# A three-helix minibinder against an ATP synthase delta/epsilon subunit

The target is an Ochrophyta protein containing the N-terminal domain of the ATP synthase F1 delta/epsilon subunit, and the starting design was a 77-residue minibinder. All structures and binding outcomes here are computed predictions, not experimental measurements.

Target sequence: MLSRSSTVAKTLLSRTRGVAARSFSSEATEAATSVSLNFSVPYESIYEGASVESVIIPGTEGEYGVTANHVPYVAQMKPGILTVQFDATESEQYFVAGGYAVTHANSVTDVVCVEAVKVDDLDASAVSANYEAAKSAAASAASGSQEEAEAQIDMEVNKTMGAALGLTLG

Starting design: MENEEAFKKYFRTTEVTLRGLGLSPDEVKKEIKIIAKGFYEKLAEQFEKAKDSDSKELKKLFKEMIEYFKKYLKLIE

Modelled complex:
């Protein structure tokens, strides 16, 4: 009765290159000038104590950046783009489906998402097709219906993904 | 307590993401249940670790999210 297809799908959706993407130039010298980032989804850790210059978090109250000296803060995230700035030249963008971020007094930031995917792993043609399907569904749905609300979310998600991929949708 | 519509975006967004990775509608429905349970379990674990915290904001956030995800899990069963 246990589902193996769910495990496979989860592996595909939560894949990252892992914490090997440490781009700090002087870990032993200036650790106090960086954020220690923990970034995970329910079944996988994407980063564990990765030293990063900053993280840009899509909070429900607005997008904000976290650096080493950021005050303690708790944010609920909305679906959007989370950006990890490893250093001046290297960064990674993730589309996140929501979750929370907690910045502690000791320069540790914990980010836990319902789901997260590297923007580079998204399929641009699939995003474009899904946007068009959602647009059509929204146009066909009764005003104020659950179908309309869901289609509007689908449009917004694919538009956000598309913008991160360099597409112009809607 | 409130932001039901905000939390609905979490799961609809996750659904769209899974569809974009090639899962069928039936596979997506199954995965959403597993993801929701996993996230709820993570929230519950984190809340237990944080209940001695001095941060009212942290405890409030986890309590609100736990309450919503608990209701959501019942709705999709």
């Amino acid at each position: 009765m246990l589902s193996r297809s769910s495990t496979v799908a989860k592996t595909l959706l939560s894949r990252t290159r892992g914490v090997a993407a440490r781009s700090f130039s002087s870990e032993a010298t200036e650790a106090a000038t960086s954020v220690s980032l923990n970034f995970s989804v329910p079944y996988e850790s994407i980063y564990e104590g990765a030293s990063v210059e900053s993280v840009i978090i899509p909070g429900t109250e607005g997008e904000y950046g976290v650096t080493a000296n950021h005050v303690p803060y708790v944010a609920q995230m909305k679906p959007g783009i989370l950006t990890v700035q490893f250093d001046a030249t290297e960064s990674e963008q993730y589309f996140v489906a929501g979750g929370y971020a907690v910045t502690h007094a000791n320069s540790v930031t914990d980010v836990v998402c319902v789901e997260a995917v590297k923007v580079d792993d998204l399929d641009a043609s699939a995003v474009s097709a899904n946007y068009e399907a959602a647009k059509s569904a929204a146009a066909s749905a009764a005003s104020g219906s659950q179908e309309e609300a869901e289609a509007q979310i689908d449009m917004e998600v694919n538009k956000t993904m598309g913008a991160a991929l360099g597409l112009t949708l809607g | 307590m409130e932001n039901e519509e905000a939390f609905k975006k979490y799961f609809r967004t996750t659904e769209v993401t899974l569809r974009g990775l090639g899962l069928s509608p039936d596979e997506v429905k199954k995965e959403i249940k597993i993801i929701a349970k996993g996230f709820y379990e993570k929230l519950a674990e984190q809340f237990e670790k944080a209940k001695d915290s001095d941060s009212k904001e942290l405890k409030k956030l986890f309590k609100e999210m736990i309450e919503y995800f608990k209701k959501y899990l019942k709705l999709i069963e």

The binder's helix 1 ran from the target's loops around P79 and G99 to its helical region around D154. Helix 2 lay against target P42, Y43 and V114, while helix 3 covered strand residues including V74, Q76 and Y100. Each step mutated the incumbent, the best design so far, and was compared with it. Mutations always refer to the binder.

## Helix 2 and the target's strands

The first step, L43I, improved the modelled interface. Leucine at this helix 2 position had rested against target Y100, whereas isoleucine only grazed it, and binder L61 lost its contact with target V74. These contacts do not explain the gain. L43I was carried forward.

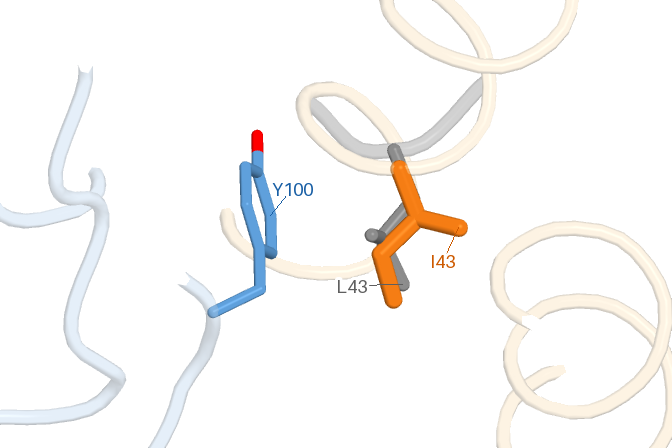
L43I beside target Y100, with the old side chain in gray, the new one in orange and the target in blue. The close-ups each come from a single predicted structure, whose polar contacts are dashed; only those that persist from model to model count as bonds in the text.

K9V in helix 1, together with F39V in helix 2, greatly reduced predicted binding. Valine at position 9 kept the contact with target I153 and added P79, but could not form lysine's salt bridge to E156. Binder F39 had spread across target G99, Y100, V112, C113 and V114, while the much smaller valine reached only P42 and V114. Lost charge pairing and lost hydrophobic coverage could both have contributed. The pair was discarded.

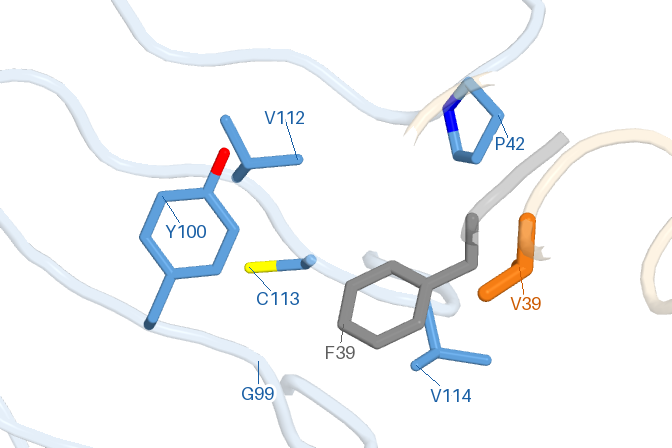
F39V among target P42, G99, Y100, V112, C113 and V114.

## Along helix 1

With V16H and G20E, the modelled interaction became much weaker, and the incumbent stayed. Binder V16 had sat against target D154 and V157, and G20 had lain close to A126 and N130. The variant could not be placed reliably on the target, so its contacts are unknown. Two larger, polar side chains may have crowded this end of the helix.

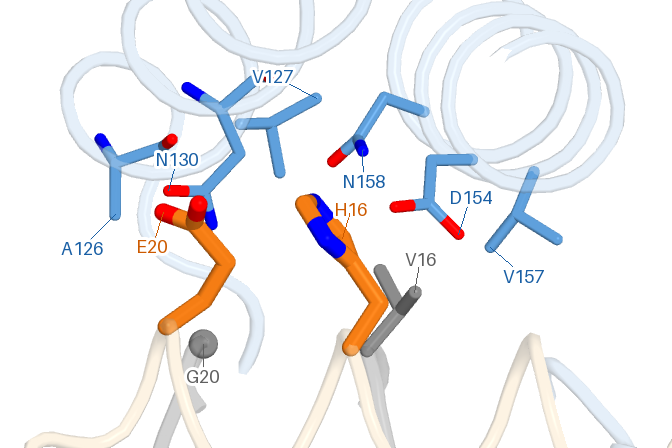
V16H and G20E laid onto the earlier design's pose, near target A126, N130, D154 and V157.

Y10H was predicted to be very harmful and was rejected. The tyrosine had hydrogen-bonded to target Q76 and the backbone of M77 and G99, with its ring against G98, G99 and V114. Histidine made only glancing contacts with Q76, A97, G99 and V114. Glycines leave the backbone exposed, and tyrosine probably suited this surface because it could lie flat on it while extending a hydroxyl to polar partners. Histidine is aromatic too, but has a shorter reach.

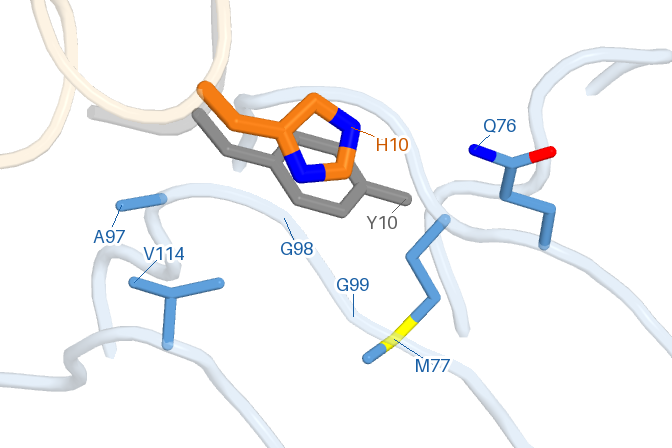
Y10H with target Q76, M77, A97, G98, G99 and V114.

The combination of A6L and G20A was expected to enhance affinity. Alanine at position 6 had scarcely reached target Q76, but leucine settled against T60, Q76 and K78, whose side chains all offer some nonpolar surface despite their polar groups. At the helix's other end, the new methyl group of A20 met target M161. Alanine also favors a helix more than glycine does. Either mutation could account for the gain, and both entered the incumbent.

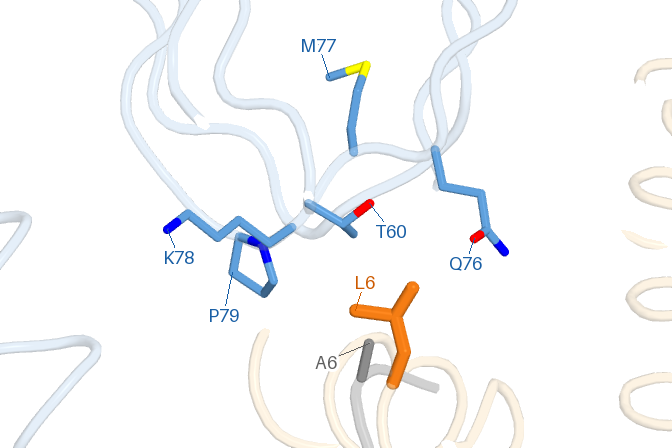
A6L beside target T60, Q76, M77, K78 and P79.

Predicted binding improved with T13A and E31P. Alanine at position 13 kept threonine's contacts with target P79, F95, A97 and V157, without bringing a hydroxyl into that hydrophobic pocket. In helix 2, E31 had brushed target A9, while proline lay against target S5. Binder V16 also gained a contact with target M161, and binder R19 a hydrogen bond to N130, although the salt bridge from binder K9 disappeared. Helix 1 may have seated better, but the proline's contribution cannot be separated. Both mutations were kept.

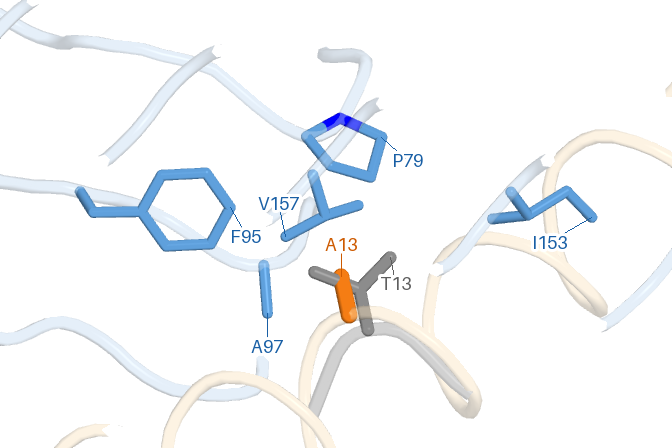
T13A among target P79, F95, A97, I153 and V157.

## Helix 1 and the target's helical region

Under R19A and A20V, the modelled interface deteriorated. Binder R19 had lain against target N130 and hydrogen-bonded to it, and alanine retained just a faint contact. Valine at position 20 reached target L122 and V127, but gave up alanine's contact with M161 and its backbone hydrogen bond to D123. The new hydrophobic contacts apparently did not make up for these losses, and neither mutation was retained.

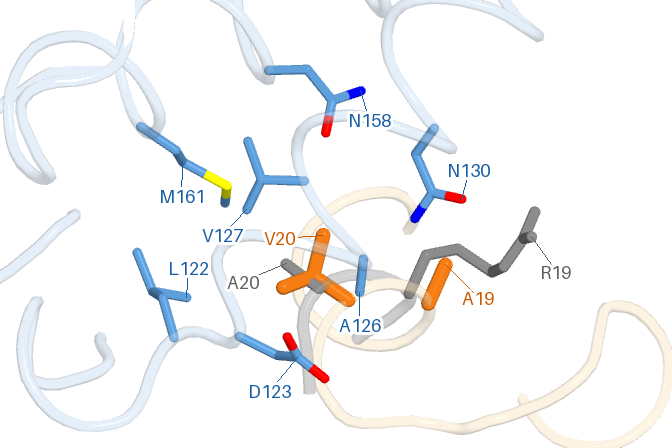
R19A and A20V near target L122, D123, V127, N130 and M161.

T17V, paired with S55E in a binder loop, left predicted binding essentially unchanged. Threonine had contacted target E115 and V117, while the similarly shaped but nonpolar valine contacted F95, V117 and M161. Position 55 stayed peripheral, skimming target H104 instead of V74. Meanwhile, binder V16 lost target M161 and binder R19 lost a hydrogen bond to N130, so gains and losses may have cancelled. The incumbent remained.

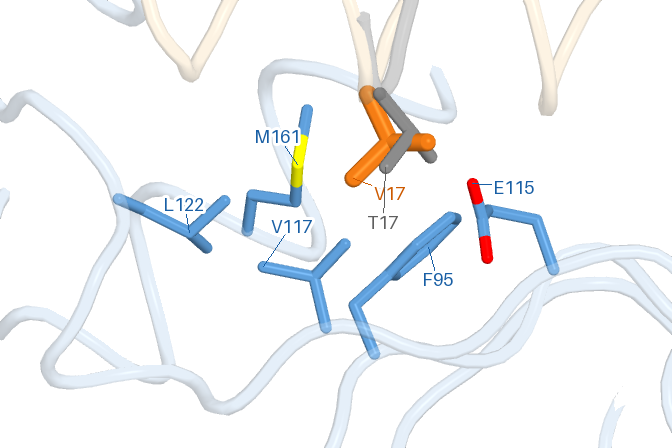
T17V with target F95, E115, V117, L122 and M161.

R12Y with T14S was expected to reduce affinity and was set aside. Binder R12 had formed salt bridges with target E150 and D154 while lying against I153. Tyrosine kept the I153 contact and hydrogen-bonded to E150, but had no positive charge to offer this acidic patch. Serine at position 14, like threonine, hardly engaged target A97, V114 and E115. The lost salt bridges are the more visible explanation, though the mutations were not separated.

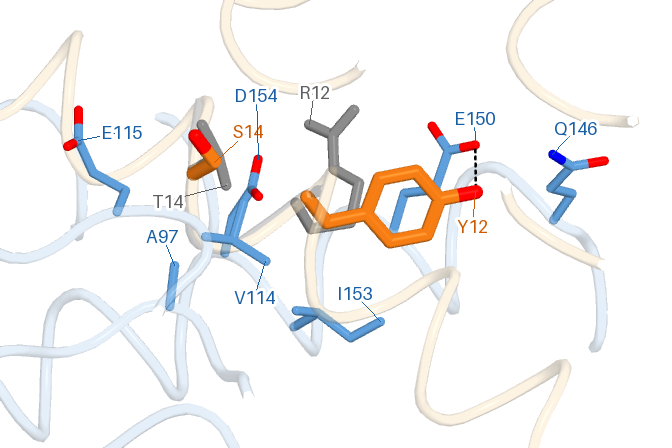
R12Y and T14S near target A97, V114, E115, E150, I153 and D154.

On its own, A20F weakened the modelled interaction. Phenylalanine kept the contact with target M161 and added L122, A126 and V127, but the backbone hydrogen bond to D123 disappeared. Binder A13 also lost target V157, and binder R19 lost a hydrogen bond to N130. The large ring probably displaced the helix, showing how extra contacts at one position can cost contacts elsewhere. A20 stayed.

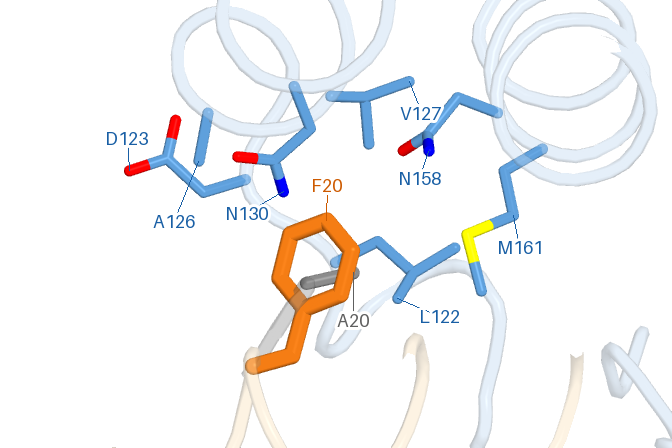
A20F among target L122, D123, A126, V127 and M161.

## Around the rim and the centre

L6S and T14Y were together predicted to be harmful. Serine withdrew from leucine's patch on target T60, Q76 and K78, keeping only light contact with the first two. Tyrosine at position 14 engaged target V114 and E115 more fully than threonine had, yet binder A13 lost F95 and V157, and binder V16 lost M161. Removing the leucine, shifting the helix with a bulky ring, or both could explain the result. The pair was dropped.

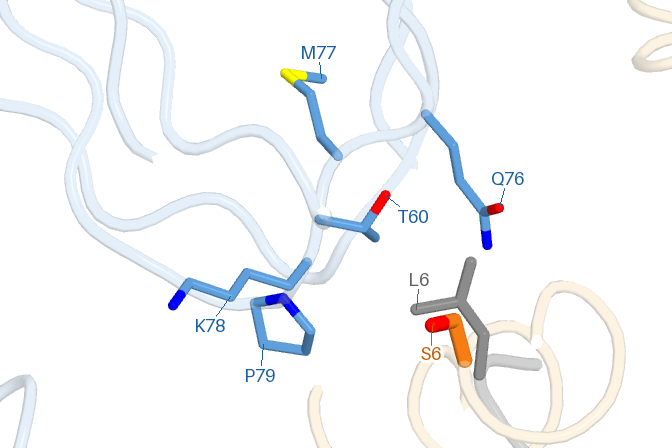
L6S beside target T60, Q76, M77, K78 and P79.

In helix 3, L61E sharply reduced predicted binding. Leucine had rested on target Q76 and Y100, whereas glutamate only brushed V74 and Q76. A carboxylate is costly to shield from water, and this one found no salt bridge in compensation, which likely explains why it replaced leucine so poorly. The incumbent kept L61.

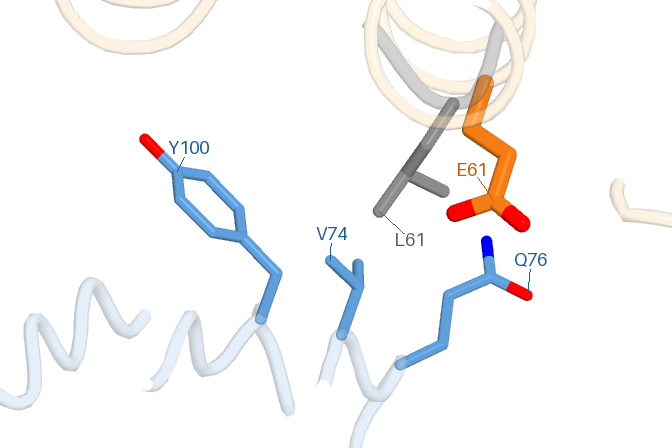
L61E near target V74, Q76 and Y100.

The modelled interface deteriorated with Y10N and A20G, so neither was adopted. Asparagine contacted target A97 and G98, but lost tyrosine's hydrogen bonds to the M77 and G99 backbone and its contacts with P79 and V114. As with histidine, a shorter polar side chain seemed unable to span this site. Glycine at position 20 kept the backbone hydrogen bond to target D123 but surrendered M161, which may have added to the loss.

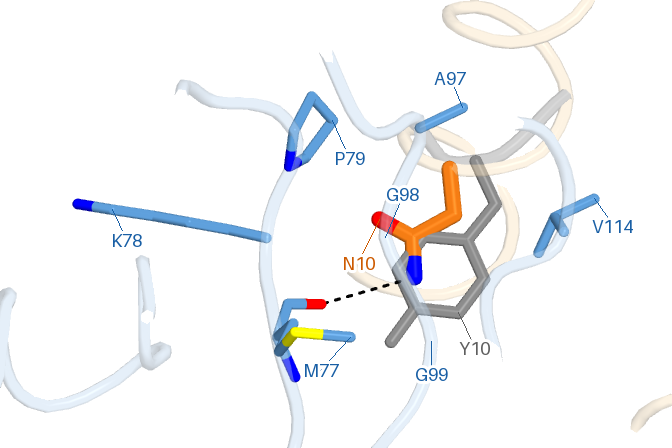
Y10N among target M77, P79, A97, G98, G99 and V114.

L23N, in the loop after helix 1, combined with F39L to make the modelled interaction far weaker. Binder L23 had only grazed target S5, and asparagine made no lasting contact. Leucine at position 39 preserved the contacts with target P42 and V114 but lost C113, while binder I43 lost Y100 and binder Y10 lost P79. Together with the earlier valine, this suggests that the site prefers an aromatic ring, although both replacements came with a second mutation. The incumbent stood.

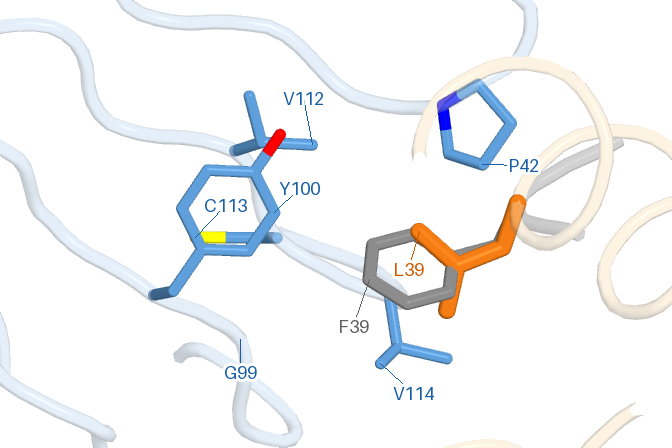
F39L among target P42, G99, Y100, V112, C113 and V114.

Predicted binding was reduced by R12N with R19W, and both arginines stayed. Asparagine at position 12 contacted target I153 and hydrogen-bonded to D154, but the salt bridges were gone. Tryptophan at position 19 lost the hydrogen bonds to target N130 and sat only loosely near A126, N130 and D154. As with R12Y, a neutral hydrogen bond may have been a poor substitute for charge pairing, though the tryptophan could share the responsibility.

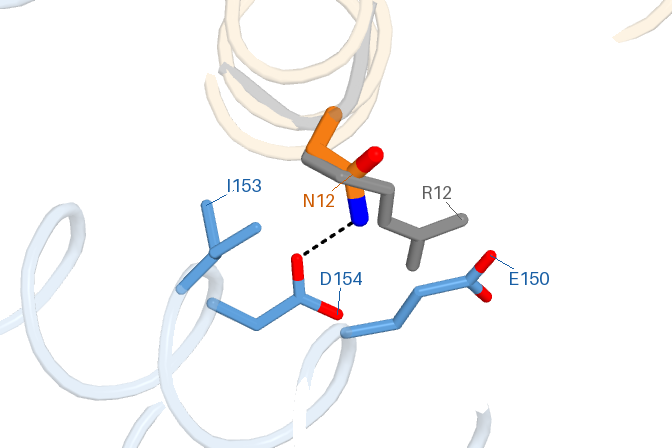
R12N beside target E150, I153 and D154.

## What the target wants from a binder

The best design carried A6L, T13A, G20A, E31P and L43I. Its predicted binding was much better than that of the start, and its interface was modelled with confidence.

Final design: MENEELFKKYFRATEVTLRALGLSPDEVKKPIKIIAKGFYEKIAEQFEKAKDSDSKELKKLFKEMIEYFKKYLKLIE

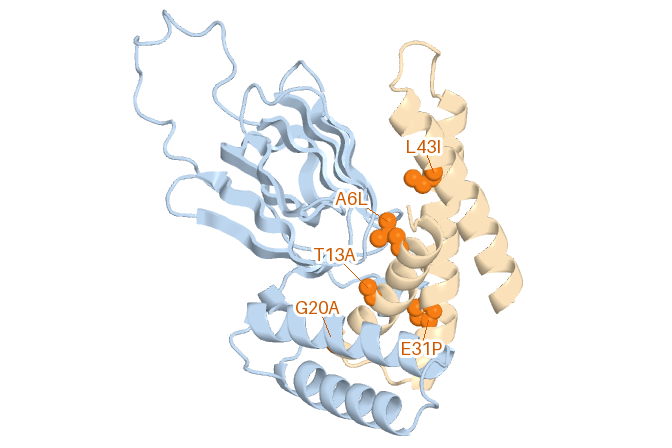
The final complex, with the target in pale blue, the binder in pale orange and side chains that differ from the start as orange spheres.

Single mutations give the clearest guidance. The predictions favor tyrosine at binder position 10, reaching the backbone of target M77 and G99, and hydrophobic leucine at position 61, against target Q76 and Y100. Alanine is preferred to phenylalanine at position 20, beside target D123 and M161, and isoleucine to leucine at position 43, for reasons the contacts do not reveal.

Paired mutations support the rest less directly. They favor phenylalanine at position 39 over target P42, C113 and V114, and leucine at position 6 against T60, Q76 and K78. Small nonpolar residues appear to suit positions 13 and 16 around target V157. Arginine is favored at position 12 for target E150 and D154, and at position 19 for N130.

The predictions argue against shortening the aromatic side chains at positions 10 and 39, putting an acidic residue at 61, neutralizing 12, or crowding the end of helix 1 with bulky residues.